# Refining a minibinder against an exosporium leader peptide protein

The target is a Paenibacillus protein annotated as an exosporium leader peptide, and the sequence used here may be just one domain of it.

Target sequence: MTTQFLDSRLSLNNTSSSGTEPLTTTPTLYGDIGLQTVNAIGTPNVNDVRIQLWGMVGVFRSAANTVDIFVERGGTGVFGTGTLIFSLNIELSAGPGHRDLTFVTGDFPPLADVVTGQIRYSTYLSINDPSPVILSGPVTFIGSASAGTS

The binder was a helical minibinder of 69 residues.

Starting design: HYPSVKDLIAMIKEILEKYGDVISPAIVQFLKELLEYVKENPDDISPEEMQEYARVLQRILREAKRAQQ

Modelled complex:
Amino acid sequence: MTTQFLDSRLSLNNTSSSGTEPLTTTPTLYGDIGLQTVNAIGTPNVNDVRIQLWGMVGVFRSAANTVDIFVERGGTGVFGTGTLIFSLNIELSAGPGHRDLTFVTGDFPPLADVVTGQIRYSTYLSINDPSPVILSGPVTFIGSASAGTS
Amino acid sequence: HYPSVKDLIAMIKEILEKYGDVISPAIVQFLKELLEYVKENPDDISPEEMQEYARVLQRILREAKRAQQ
Repeated sequence: MTTQFLDSRLSLNNTSSSGTEPLTTTPTLYGDIGLQTVNAIGTPNVNDVRIQLWGMVGVFRSAANTVDIFVERGGTGVFGTGTLIFSLNIELSAGPGHRDLTFVTGDFPPLADVVTGQIRYSTYLSINDPSPVILSGPVTFIGSASAGTS
Repeated sequence: HYPSVKDLIAMIKEILEKYGDVISPAIVQFLKELLEYVKENPDDISPEEMQEYARVLQRILREAKRAQQ
């Protein structure tokens, strides 16, 4: 069985634990890729596109909090303008320290999105308590698009 | 050698005192919360945690120095 490769993209905002940007309670863009689907258009595979997505974010909390990770298909880079395809709520216990938060997800985009030739995927982060959480890094977001069984 | 609790307290106080007006309110609150935790829980912080805290404090200090320039 041979899968048709379509595209692979990377969003590497920070590849080390060097950041000091605080997260807020407003979901904010931290990763953004555009996966090409053009090579599936006009083939039998156009209805059989699948997306694989991976990411990690390093955070440092000073007190207990939670971090939400969201992934949207489409949209404009503002949370809520695309289609929510993944959400994860991760609790950070009391006791200050760094945490590496990872996620793996995917998508089966509808024909209407595939035929545009490129599909945007974007990640967003927020906290649920105003107590500060630093986005210390790394901050990575990676995707691939493939199609087909035939 | 890893930093002591006393070293961590001194680092946090230096950042707040010298750079408190050039760093964001969120980072000021982070530093105050970390300071209170370290002062209240000195025996609960492992050597690895002390190093981790020192690393994040050094990053904040470097960013604060850049913001002042």

The site on the target combined the strand residues F60, G97 and H98 with several loops, which contributed S17, S18, T20 and P22, then S62 and A63, P96, and P130, S131, P132 and I134. The binder met this surface with helix 2 (contact positions 26 to 37) and helix 3 (positions 52 to 63).

All structures and binding outcomes described here were computed, and none was measured. Each step made one mutation in the binder and compared the result with the best design so far, initially the starting design.

## Step 1: L34S

L34S made predicted affinity fall sharply. The binder's L34, on helix 2, had rested against the target's P96, and with serine there the complex could not be modelled with confidence. A small polar side chain probably could not replace leucine's nonpolar cover for the proline ring.

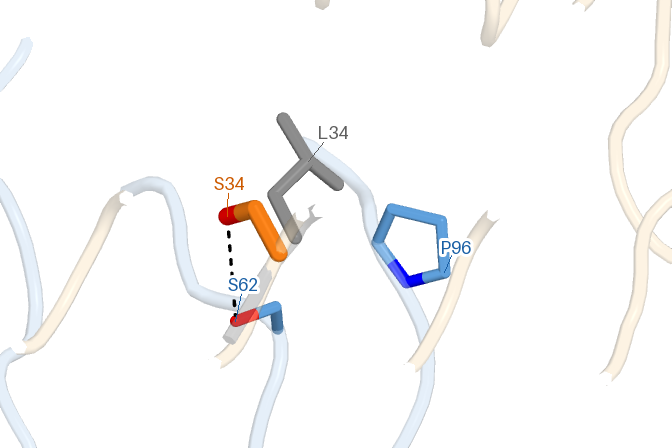
L34S beside target S62 and P96, with the old side chain in gray, the new one in orange and target residues in blue. These views use one predicted model apiece and draw its polar contacts as dashes; the text follows the consensus of the predictions, so the two can differ.

## Step 2: E52R

With E52R, predicted affinity dropped steeply. On helix 3, E52 had lain against the target's F60 and G97 and hydrogen-bonded to the backbone of H98. The arginine variant had no reliable docked position. Arginine is longer and donates hydrogen bonds where glutamate accepts them, which may have ruled out that backbone link.

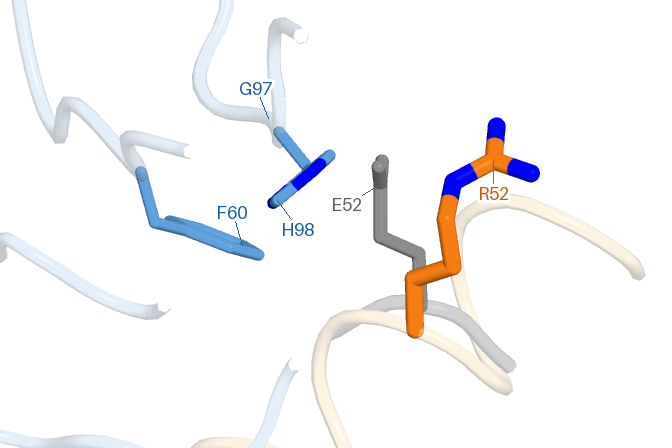
E52R with target F60, G97 and H98.

## Step 3: E63K

E63K left predicted affinity about the same. Late in helix 3, glutamate had leaned on the target's T20, which lysine only grazed, and the binder's I27 also lost contact with target P22. Tolerance of a charge reversal suggested that position 63 contributed little.

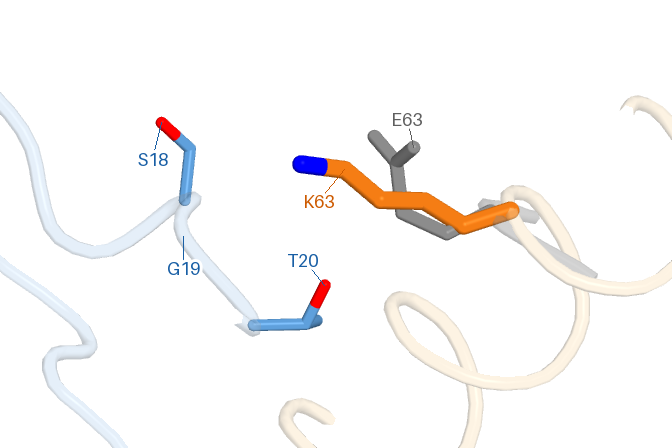
E63K near target S18, G19 and T20.

## Step 4: A26L

Predicted affinity held steady with A26L. Alanine and leucine both touched the target's P22 from the start of helix 2. There was apparently room for the larger side chain, but it found no new partner, and alanine stayed.

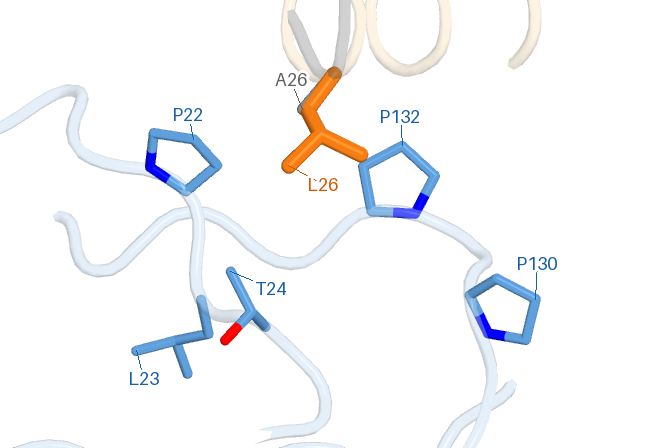
A26L among target P22, L23, T24, P130 and P132.

## Step 5: Y37Q

Y37Q brought a large fall in predicted affinity. The tyrosine on helix 2 had covered the target's G95 and P96, whereas glutamine reached only P96. Flat aromatic rings sit well against proline and glycine, and a flexible amide was probably a poor substitute.

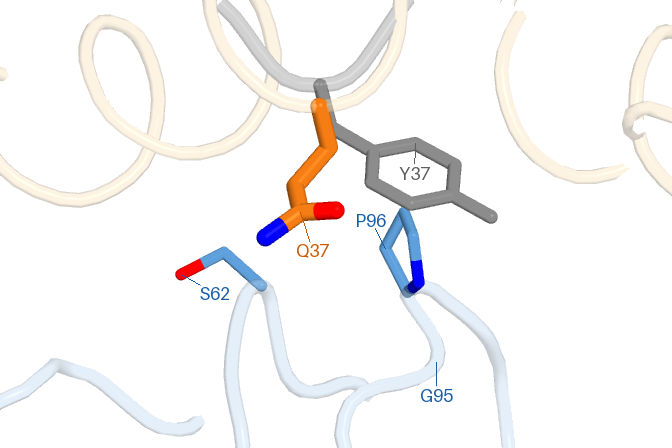
Y37Q with target S62, G95 and P96.

## Step 6: E52P

Predicted affinity fell heavily with E52P. Glutamate's contacts with target F60, G97 and H98 gave way to an uncertain binding arrangement. Proline cannot make the side-chain hydrogen bond to H98, and it may also have distorted helix 3.

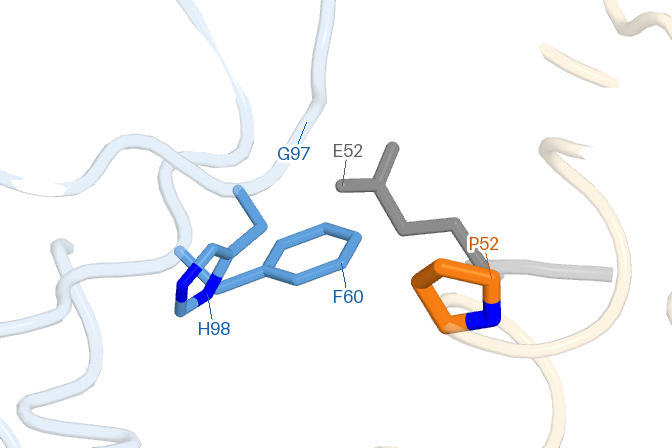
E52P beside target F60, G97 and H98.

## Step 7: Y53M

Y53M lowered predicted affinity. On helix 3, Y53 had sat against the target's F60 and P96 and hydrogen-bonded to the P96 backbone. Methionine still touched both residues but lacked that bond, and the binder's E52 lost contact with F60. This step alone could not separate the loss of the ring from the loss of its hydroxyl.

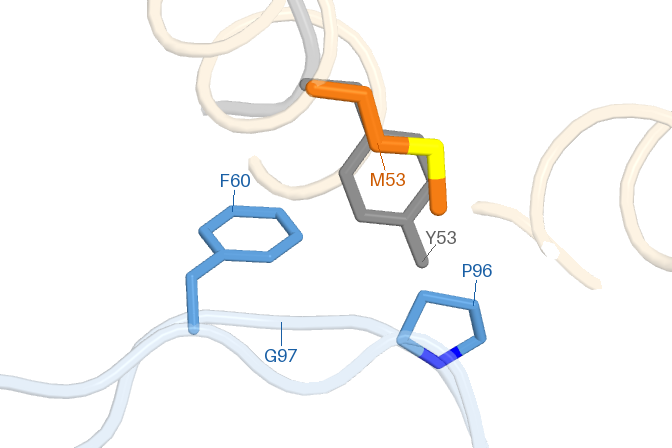
Y53M with target F60, P96 and G97.

## Step 8: Y37M

After Y37M, predicted affinity was far lower. Tyrosine's contacts with target G95 and P96 were gone, and no dependable placement of the binder emerged. Since both polar glutamine and nonpolar methionine fared badly, the position seemed to need something specific to tyrosine, plausibly its broad, rigid ring.

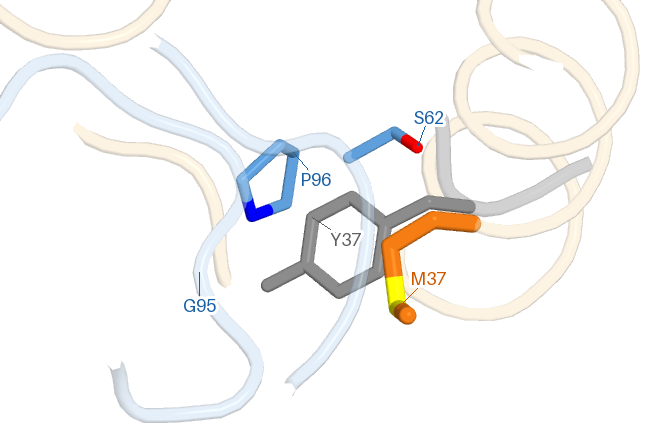
Y37M near target S62, G95 and P96.

## Step 9: E52K

E52K also sent predicted affinity far down. Lysine merely brushed the target's F60, giving up the G97 contact and the hydrogen bond to the H98 backbone. The binder's E33 gained some packing against target S62, evidently too little to compensate. Like arginine, lysine offers no side-chain hydrogen-bond acceptor.

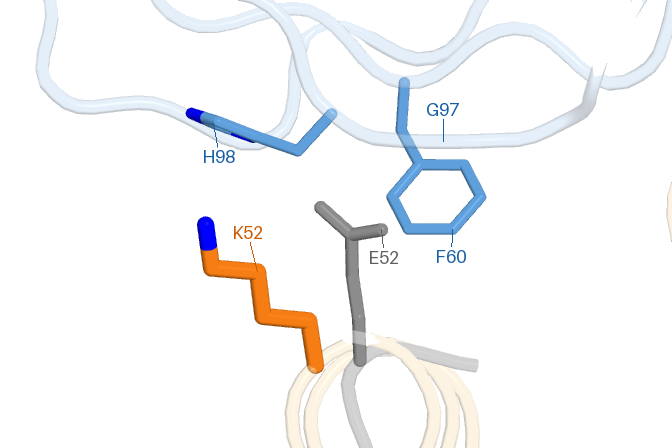
E52K against target F60, G97 and H98.

## Step 10: F30L

Predicted affinity rose with F30L, which was carried forward. From the middle of helix 2, leucine touched the same target residues as phenylalanine had: F60, S62, P132 and I134. Elsewhere, the binder's I27 lost contact with target I134, and its E63 with target T20. These contacts do not explain the gain, though the smaller side chain may have fitted this mostly nonpolar patch more comfortably.

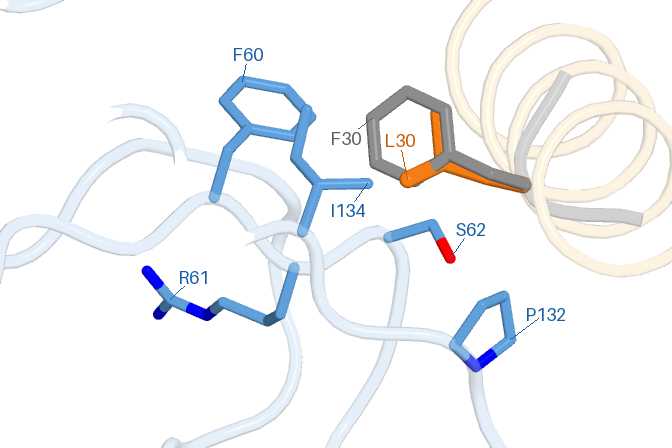
F30L among target F60, R61, S62, P132 and I134.

## Step 11: E33Q

Adding E33Q raised predicted affinity again, and it was kept alongside F30L. On helix 2, glutamate had hydrogen-bonded to the target's S62 and S131. Glutamine kept the S131 bond and still lay against S62, which now hydrogen-bonded to the backbone of the binder's L30 instead. A neutral amide may have suited these uncharged loops because it costs less to strip of water than a carboxylate does.

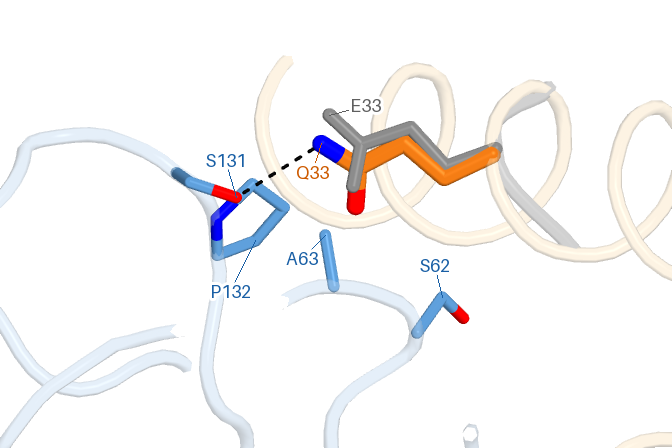
E33Q with target S62, A63, S131 and P132.

## Step 12: R59N

R59N produced a further rise in predicted affinity and joined the best design so far. By this stage R59, on helix 3, touched the target's S18 and T20 but no longer made its original hydrogen bond to the S17 backbone. Asparagine formed a bond to that backbone and stayed against S18. Its short side chain probably gave up less freedom than arginine's would in holding the loop.

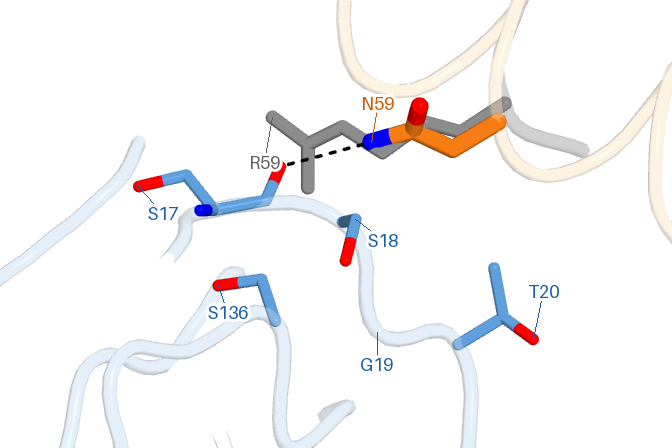
R59N near target S17, S18, G19, T20 and S136.

## Step 13: E52Q

E52Q made no real difference to predicted affinity and was not retained. In the best design so far, E52 touched the target's G97 and H98. Glutamine lost the G97 contact but preserved both the packing on H98 and the hydrogen bond to its backbone. Together with the arginine, proline and lysine results, this suggested that the bond mattered more than the negative charge.

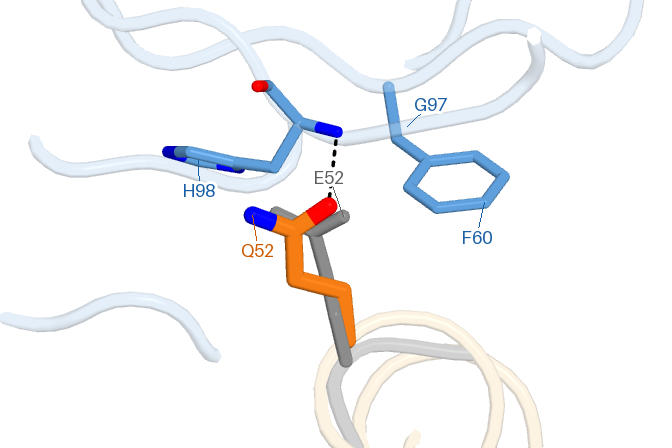
E52Q beside target F60, G97 and H98.

## Step 14: Y53H

Predicted affinity fell with Y53H. Histidine reproduced tyrosine's contacts with target F60 and P96, including the hydrogen bond to the P96 backbone, so no missing contact accounted for the decline. Its smaller, more polar ring may have been a poorer match for these nonpolar partners.

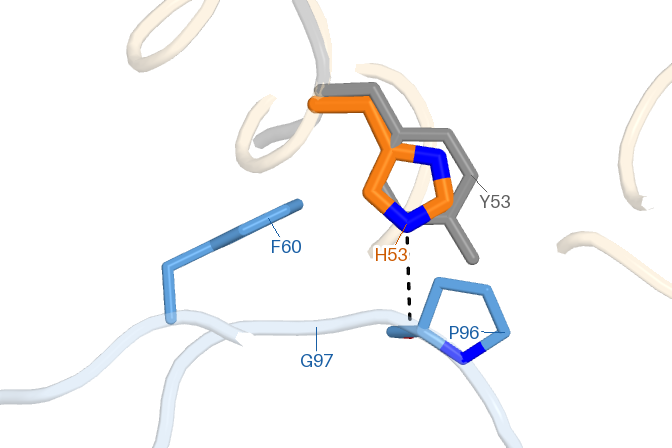
Y53H against target F60, P96 and G97.

## Step 15: A26G

A26G reduced predicted affinity. Alanine's methyl group had met the target's P22, while glycine lost that contact and only skimmed P132. Because leucine had been tolerated, the position seemed to need some side chain against P22, though glycine might also have loosened helix 2.

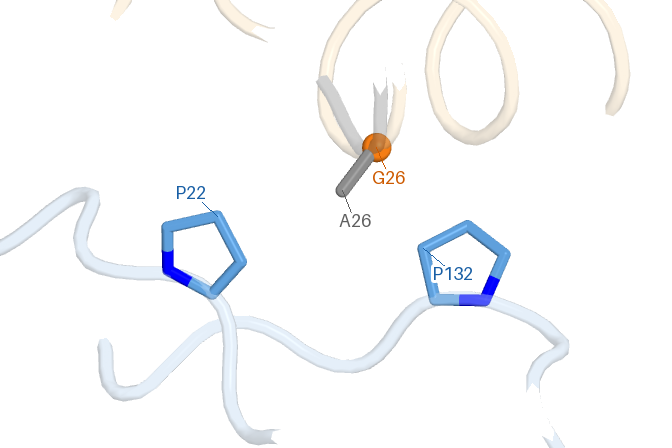
A26G with target P22 and P132.

## Step 16: Y53F

With Y53F, predicted affinity was essentially unchanged, so tyrosine stayed. Phenylalanine kept the packing on target F60 and P96 without the backbone hydrogen bond, and the binder's E63 regained contact with target T20. Histidine had kept the bond and done worse, and methionine had done worse with neither bond nor ring. The six-membered aromatic ring was therefore the likely key feature.

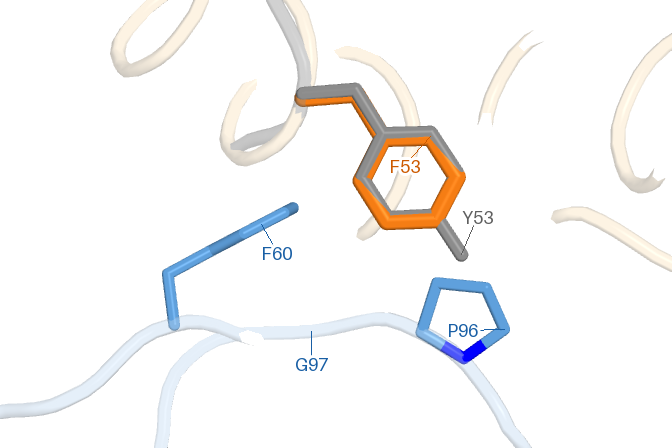
Y53F beside target F60, P96 and G97.

## Step 17: L34E

L34E caused a steep fall in predicted affinity. Glutamate kept leucine's contact with target P96, added one with F60, and hydrogen-bonded through its backbone to S62. The binder's L30 and Y37 also reached target R61 and G95, respectively, while its Q33 lost its packing on S62. The added contacts probably could not offset placing a charge against nonpolar rings. As with serine, a polar replacement for L34 fared badly.

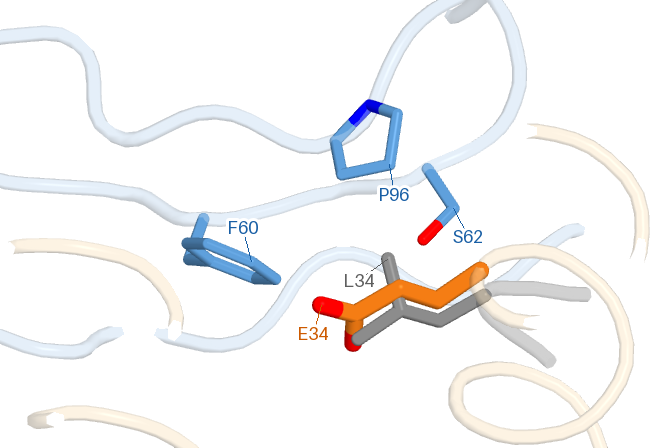
L34E with target F60, S62 and P96.

## The final design

The best design overall carried F30L, E33Q and R59N. Its predicted affinity was far higher than that of the starting design, and its interface was modelled with confidence.

Final design: HYPSVKDLIAMIKEILEKYGDVISPAIVQLLKQLLEYVKENPDDISPEEMQEYARVLQNILREAKRAQQ

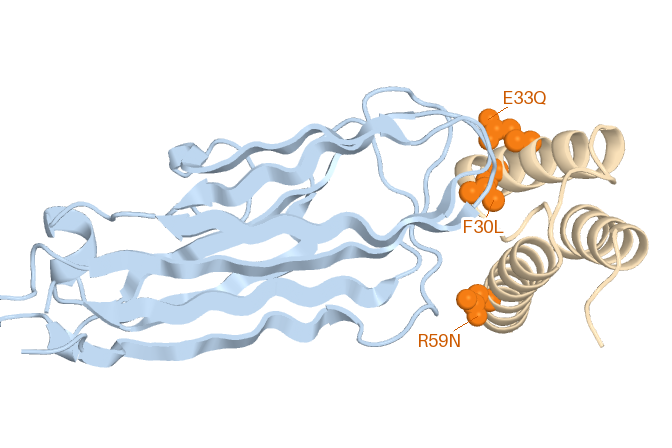
The final complex, with the target in pale blue, the binder in pale orange and the side chains that differ from the start as orange spheres.

## What this target wants from a binder

The predictions favored nonpolar cover for the target's F60 and P96. That meant leucine at binder position 34, tyrosine at 37, and tyrosine or phenylalanine at 53. At position 30, leucine was preferred to phenylalanine against target F60, P132 and I134. Position 26 did equally well with alanine or leucine against target P22.

Around these contacts, the predictions favored well-placed hydrogen bonds: glutamate or glutamine at binder position 52 for the target's H98 backbone, glutamine at 33 for S131, and asparagine at 59 for the S17 backbone. Position 63 accepted either charge. The binder's I27, Q29, V56 and I60 also touched the target but were never varied, so their preferences remain unknown.

The substitutions to avoid, by the same predictions, were polar or charged residues at 34, glutamine or methionine at 37, positive charge or proline at 52, methionine or histidine at 53, and glycine at 26.